# Side-chain preferences of a minibinder against a DUF2267 protein

The site on this target, a DUF2267 domain-containing protein from Gammaproteobacteria, posed a mixed chemical problem. Its helices presented nonpolar side chains alongside acidic residues and lysines, so a binder had to cover hydrophobic surface while accommodating both kinds of charge. Every structure and outcome described here was computed, and none was measured.

Target sequence: MQTEEFINRVEQAGISDRTVATNVSFATIEALCLHLPQEEIRQMTSQLPSELSQAALKGGQQQTGEADSKVELEDFYTEVATRADMSADDVREPVRVVINTFKKAVTTGEFVDVTFELPADINTLLAS

Starting binder sequence: NNETPPERELIEIFIEVLIQHNDEIRKEMNKAKSYKDRKELRAKFAPILGAIAYKEFIKRRNQ

Folding the sequences together gives this model.
Amino acid sequence: MQTEEFINRVEQAGISDRTVATNVSFATIEALCLHLPQEEIRQMTSQLPSELSQAALKGGQQQTGEADSKVELEDFYTEVATRADMSADDVREPVRVVINTFKKAVTTGEFVDVTFELPADINTLLAS
Amino acid sequence: NNETPPERELIEIFIEVLIQHNDEIRKEMNKAKSYKDRKELRAKFAPILGAIAYKEFIKRRNQ
Repeated sequence: MQTEEFINRVEQAGISDRTVATNVSFATIEALCLHLPQEEIRQMTSQLPSELSQAALKGGQQQTGEADSKVELEDFYTEVATRADMSADDVREPVRVVINTFKKAVTTGEFVDVTFELPADINTLLAS
Repeated sequence: NNETPPERELIEIFIEVLIQHNDEIRKEMNKAKSYKDRKELRAKFAPILGAIAYKEFIKRRNQ
């Protein structure tokens, strides 16, 4: 899948503003990769379009090495909002749309692997 | 059709089960010293969680 098609699917799924769809797509992938082991990020990027793969790698480079077990969902929305230059309230529904598009962009096996590594609060988005 | 496709519903239930057992899974995953060990733990947990999820999936569809 190409980056343009990923963004098209995000728009069609409920984000009519393509600038918002693009910014939240990149920000969501970047923020997810704050919370994944480097080896998992690398496996995930093999299944993502090139620009989204760069966002994933950028997120991985931002990790501080601290344990993520206490990351709450609201913290995740703030991480996305900052990277998308939006408010946390405004990113909630766009993030859900992007996560659903991401779930379809990777294999079921890769998606399951990602859920094992993510904090429980973030996984509530993946379950919805 | 207003229903979630069966394969997507099963995956979503799997994640719900994973969340319900998060503390137990995290405790075991944090003992891993390498990515290989984490993969082995995931391979151990996945079928256990999958069996629980499948039982719940069947229960919901029979209601």

The 63-residue binder met the target with two helices. Each design was made from the current lead, the best design up to that point, and compared with it.

## The first helix and the N-terminal loop

I15R, in the binder's first helix, ranked far lower than the starting design. I15 had nestled among target F111, T115, N123, L126 and A127, whereas the arginine variant could not be placed reliably. A long, charged side chain probably suited this largely nonpolar pocket poorly.

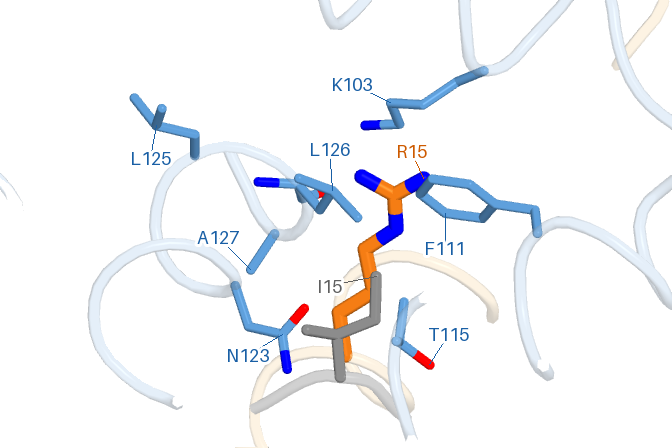
I15R is overlaid on the earlier pose near target F111, T115, N123, L126 and A127, with the old side chain gray, the new one orange and target residues blue. In every panel, a dashed line is a polar contact in that particular model; the text follows the consensus of the predictions, so the two can differ.

R8N, earlier in that helix, left the ranking about the same and was not kept. R8 had hydrogen-bonded to target N100 but lay near the like charges of K103 and K104, while asparagine made no lasting contact. Relief of repulsion may have offset the lost bond.

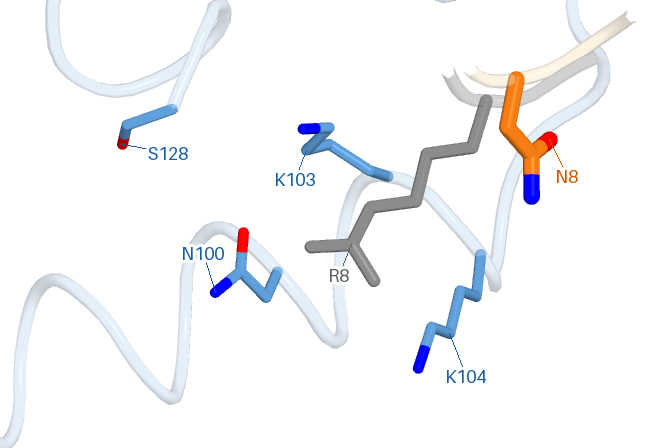
R8N is shown with target N100, K103 and K104.

With E3L, in the N-terminal loop, the design ranked far higher and became the current lead. E3 had no stable partner, and leucine only grazed target T108. So small a contact did not explain the size of the gain.

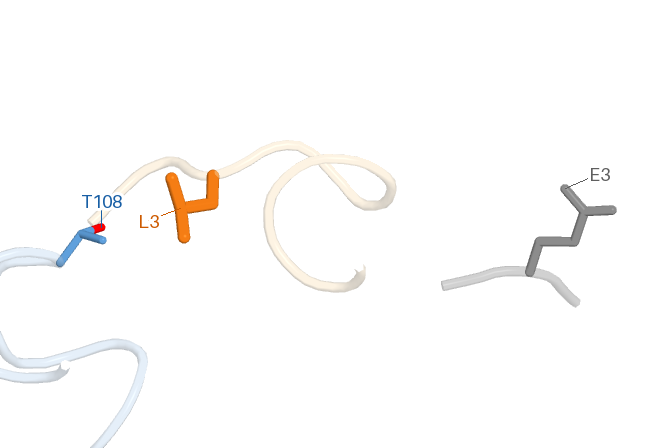
E3L is shown beside target T108, with the old binder overlaid on the new pose.

N1Q, at the tip of the loop, made binding far less likely by the model. N1 had hydrogen-bonded to the backbone of target K103, K104 and V106, but glutamine merely brushed K104. Binder E12 also lost contact with target A127. In this lead, the extra methylene may have put the amide out of register with the target backbone.

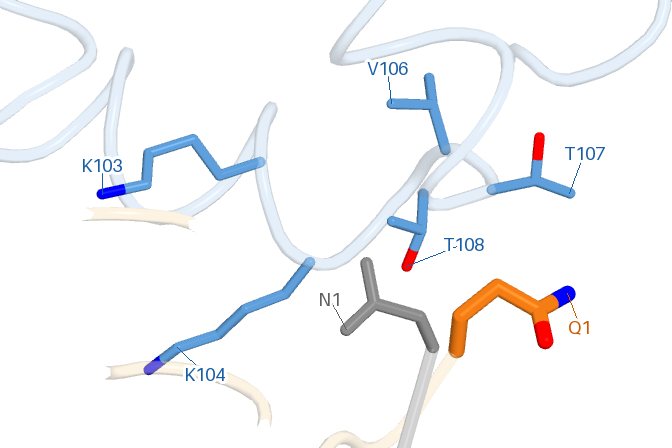
N1Q is shown with target K103, K104, V106 and T107.

The first-helix change I19H also ranked far lower. I19 had rested against target N123 and T124, and with histidine no dependable binding arrangement emerged. Although both target residues are polar, their contact surface may have suited an aliphatic side chain better than a rigid, polar ring.

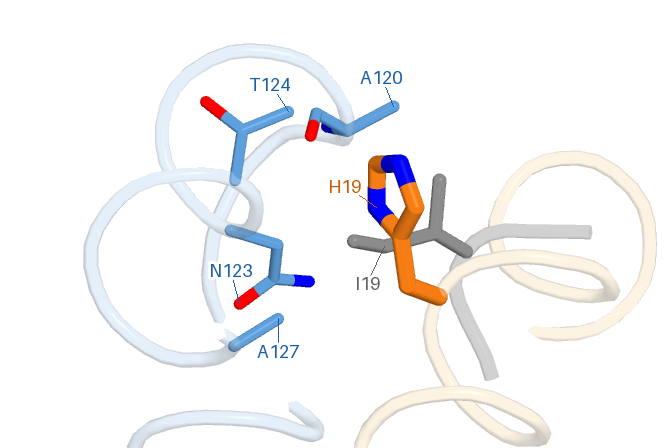
I19H is shown with target A120, N123, T124 and A127.

## The acidic patch and the surroundings of target F116

Y35W, in the second helix, ranked far higher and was carried forward. Tyrosine had lain against target E39 and Q43 and hydrogen-bonded to E40 and Q43. Tryptophan gave up those bonds and spread across P37, E39, E40 and E117. Binder R26 and R38 also gained packing against target E117, as did binder M29 against target F116. The broader indole plausibly covered the proline and the nonpolar stems of the glutamates more fully.

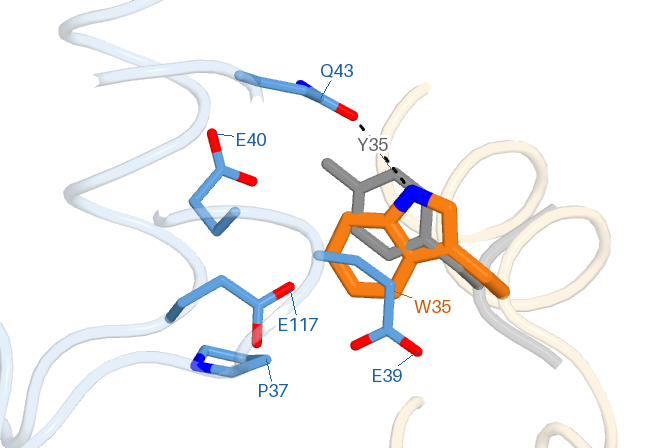
Y35W is shown with target P37, E39, E40, Q43 and E117.

By the model, R26K in the first helix made the design more likely to bind, and it joined the current lead. Arginine had touched target E117 and hydrogen-bonded to the backbone of E117 and L118, whereas lysine bonded to the backbone of F116 and L118. With charge unchanged, the gain may have reflected a better fit of the compact ammonium group to these carbonyls.

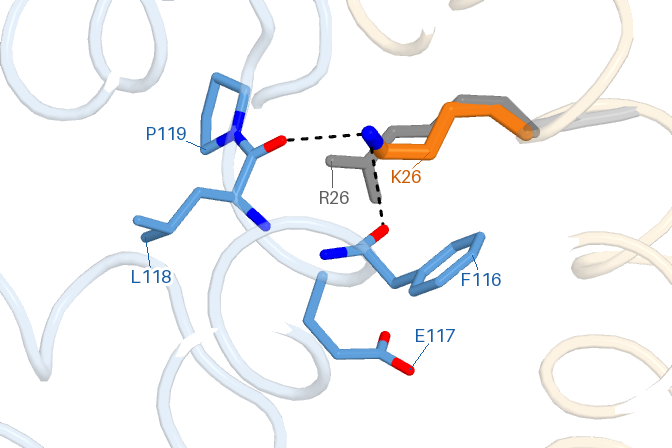
R26K is shown with target F116, E117, L118 and P119.

One turn earlier, N22I ranked far lower. Isoleucine retained the asparagine's contact with target A120 and reached F116, while binder K26 gained contact with target E117. However, binder I11, E12 and I15 lost their packing against target F111, A127 and N123, respectively. The branched side chain may have improved local contact at the cost of shifting the helix.

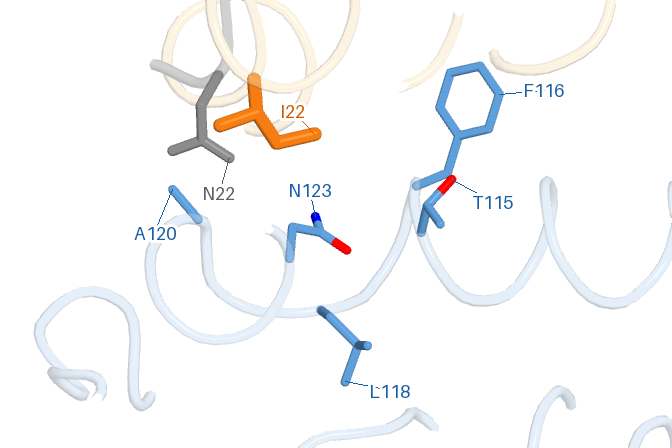
N22I is shown with target T115, F116, A120 and N123.

The combination N22M+K26M+R42K ranked lower than the current lead. M22 still met target A120, but M26 could not donate the lysine's hydrogen bonds and only skimmed F116. In the second helix, K42 kept salt bridges to target E40 and E117, while the bridge to D113 gave way to a backbone hydrogen bond. Binder N1 also lost its bond to target K103. Removing K26 was a plausible cause, although this design isolated none of the changes.

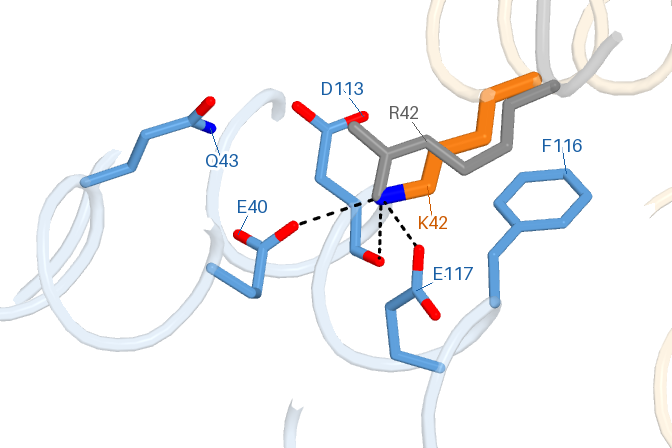
R42K is shown with target E40, D113, F116 and E117.

## The surface around target F111 and K103

I11H, in the first helix, was far less likely to bind according to the model. Isoleucine had contacted target T108 and F111, and histidine held only T108. New packing between binder K26 and target E117 did not compensate, suggesting that nonpolar contact with F111 mattered here.

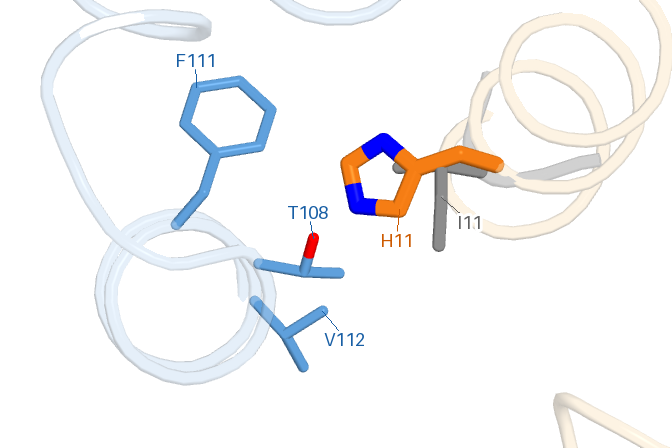
I11H is shown with target T108, F111 and V112.

At the next position, E12M ranked about level with the current lead and was not adopted. Methionine preserved the contact with target A127 but forfeited the salt bridge to K103. Binder N1 also lost packing against target K104, and binder K26 its bond to target F116. The salt bridge appeared dispensable, as ion pairs competing with water often are.

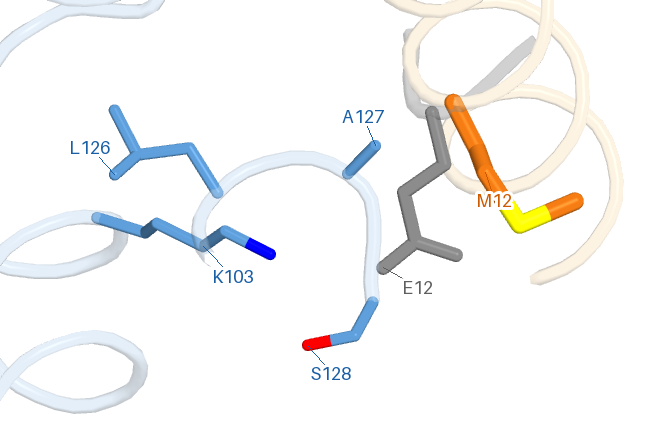
E12M is shown with target K103, L126, A127 and S128.

R8E+I11L+M29L, all in the first helix, ranked higher and became the current lead. R8 had by then no persistent contact, and E8 lightly touched target K103 and K104. L11 kept target F111 but released T108, while L29 only grazed F116 and E117 where methionine had packed against F116. Binder K39 gained a hydrogen bond to target Q43, and binder N1 and I15 lost packing against target K104 and F111, respectively. An acid near the lysines may have helped, but no single change could be credited.

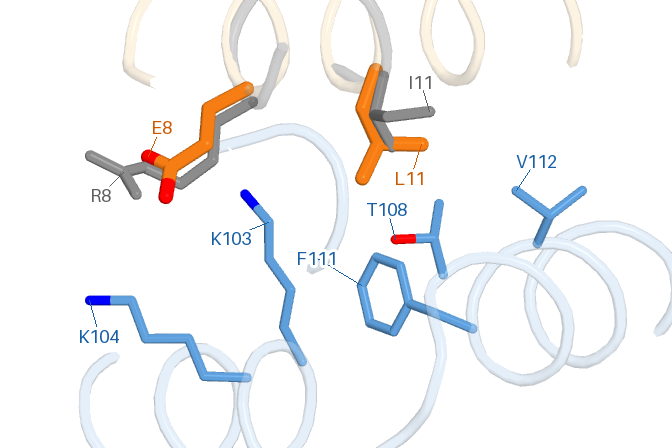
I11L and R8E are shown with target K103, K104, T108 and F111.

## Salt bridges and backbone contacts

On its own, R42K left the predicted likelihood of binding essentially unchanged, so arginine stayed. Lysine lost the salt bridge and packing with target D113 but still paired with E40 and E117 and lay against F116. Either cation seemed adequate for this acidic patch.

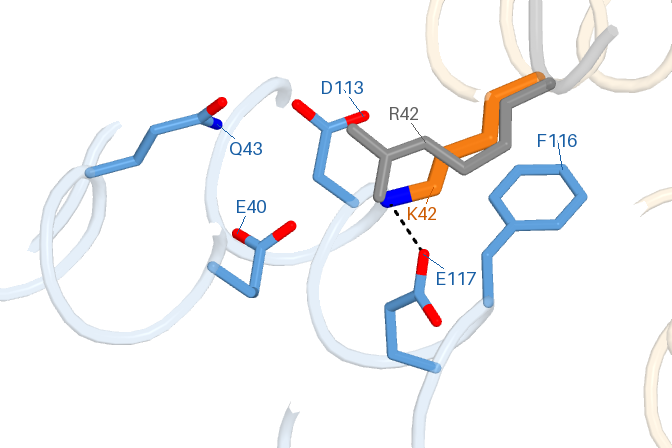
R42K is shown with target E40, Q43, D113, F116 and E117.

N1Q, repeated on the current lead, ranked about the same and was not retained. Glutamine lost the hydrogen bonds to target K103 and V106, but this time it kept the backbone-to-backbone bond with K104 and leaned on T107. That remaining attachment may explain why a change so costly in an earlier lead was tolerated here.

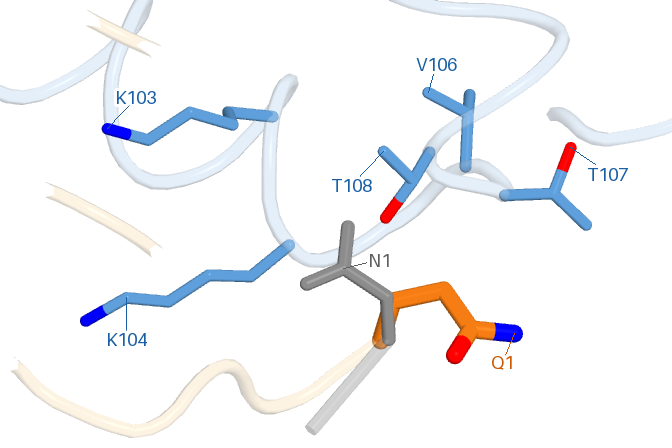
N1Q is shown with target K103, K104, V106, T107 and T108.

E12D made no appreciable difference to the ranking, and the current lead stood. The shorter acid maintained both the salt bridge to target K103 and the contact with A127. Among other shifts, binder I15 regained target F111, while binder K39 lost its bond to target Q43.

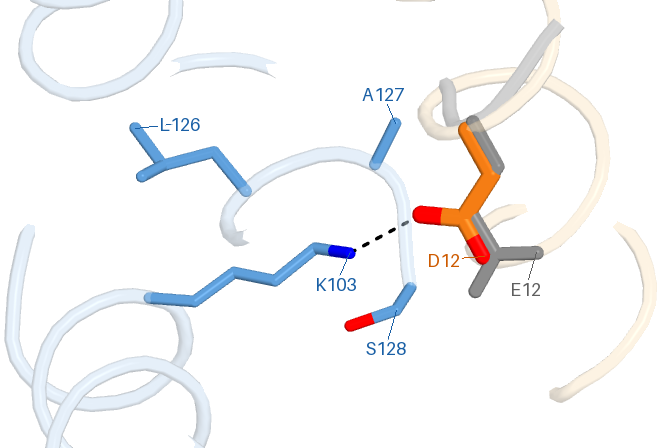
E12D is shown with target K103, L126, A127 and S128.

The design carrying E12Y+K26Y+L29Y ranked far lower. Y12 exchanged the salt bridge to target K103 for a hydrogen bond and lay against K103, A127 and S128. Y26 lost the backbone bonds to target F116 and L118 and met S69 instead, while Y29 remained as marginal as leucine. Binder E8 gained a salt bridge to target K103, but binder I25 and K39 parted from target F116 and Q43. Disruption around F116 was a possible cause, though the individual effects could not be separated.

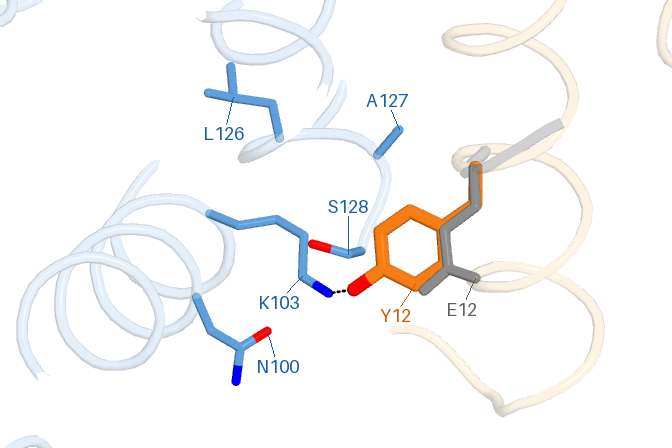
E12Y is shown with target K103, A127 and S128.

## The interface as a whole

The best design carried E3L+R8E+I11L+R26K+M29L+Y35W. It ranked far higher than the starting design, and its interface was predicted with confidence.

Final binder sequence: NNLTPPEEELLEIFIEVLIQHNDEIKKELNKAKSWKDRKELRAKFAPILGAIAYKEFIKRRNQ

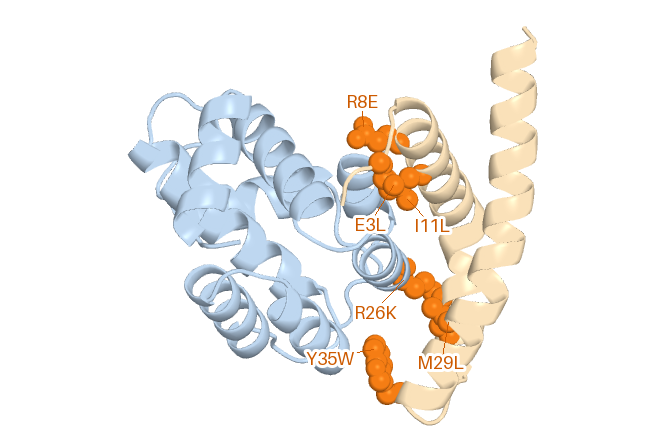
The final complex is shown with the target pale blue, the binder pale orange and the side chains that differ from the start as orange spheres.

The predictions favored a nonpolar core. Binder F14, L18, I25, F45, A46 and L49 surrounded target F116, although none was varied. Beside them, the preferred residues were aliphatic: leucine or isoleucine at binder position 11, and isoleucine at 15 and 19. Around this core, the model favored tryptophan at binder position 35 over the acidic patch, lysine at 26 against the target backbone, asparagine at 22 and, for unclear reasons, leucine at 3. Position 42 accepted arginine or lysine, position 12 accepted either acid or methionine, and asparagine was the safer choice at position 1.

The predictions argued against arginine at binder position 15, histidine at 11 or 19, and isoleucine at 22. They also disfavored both combinations that replaced K26 with an uncharged side chain.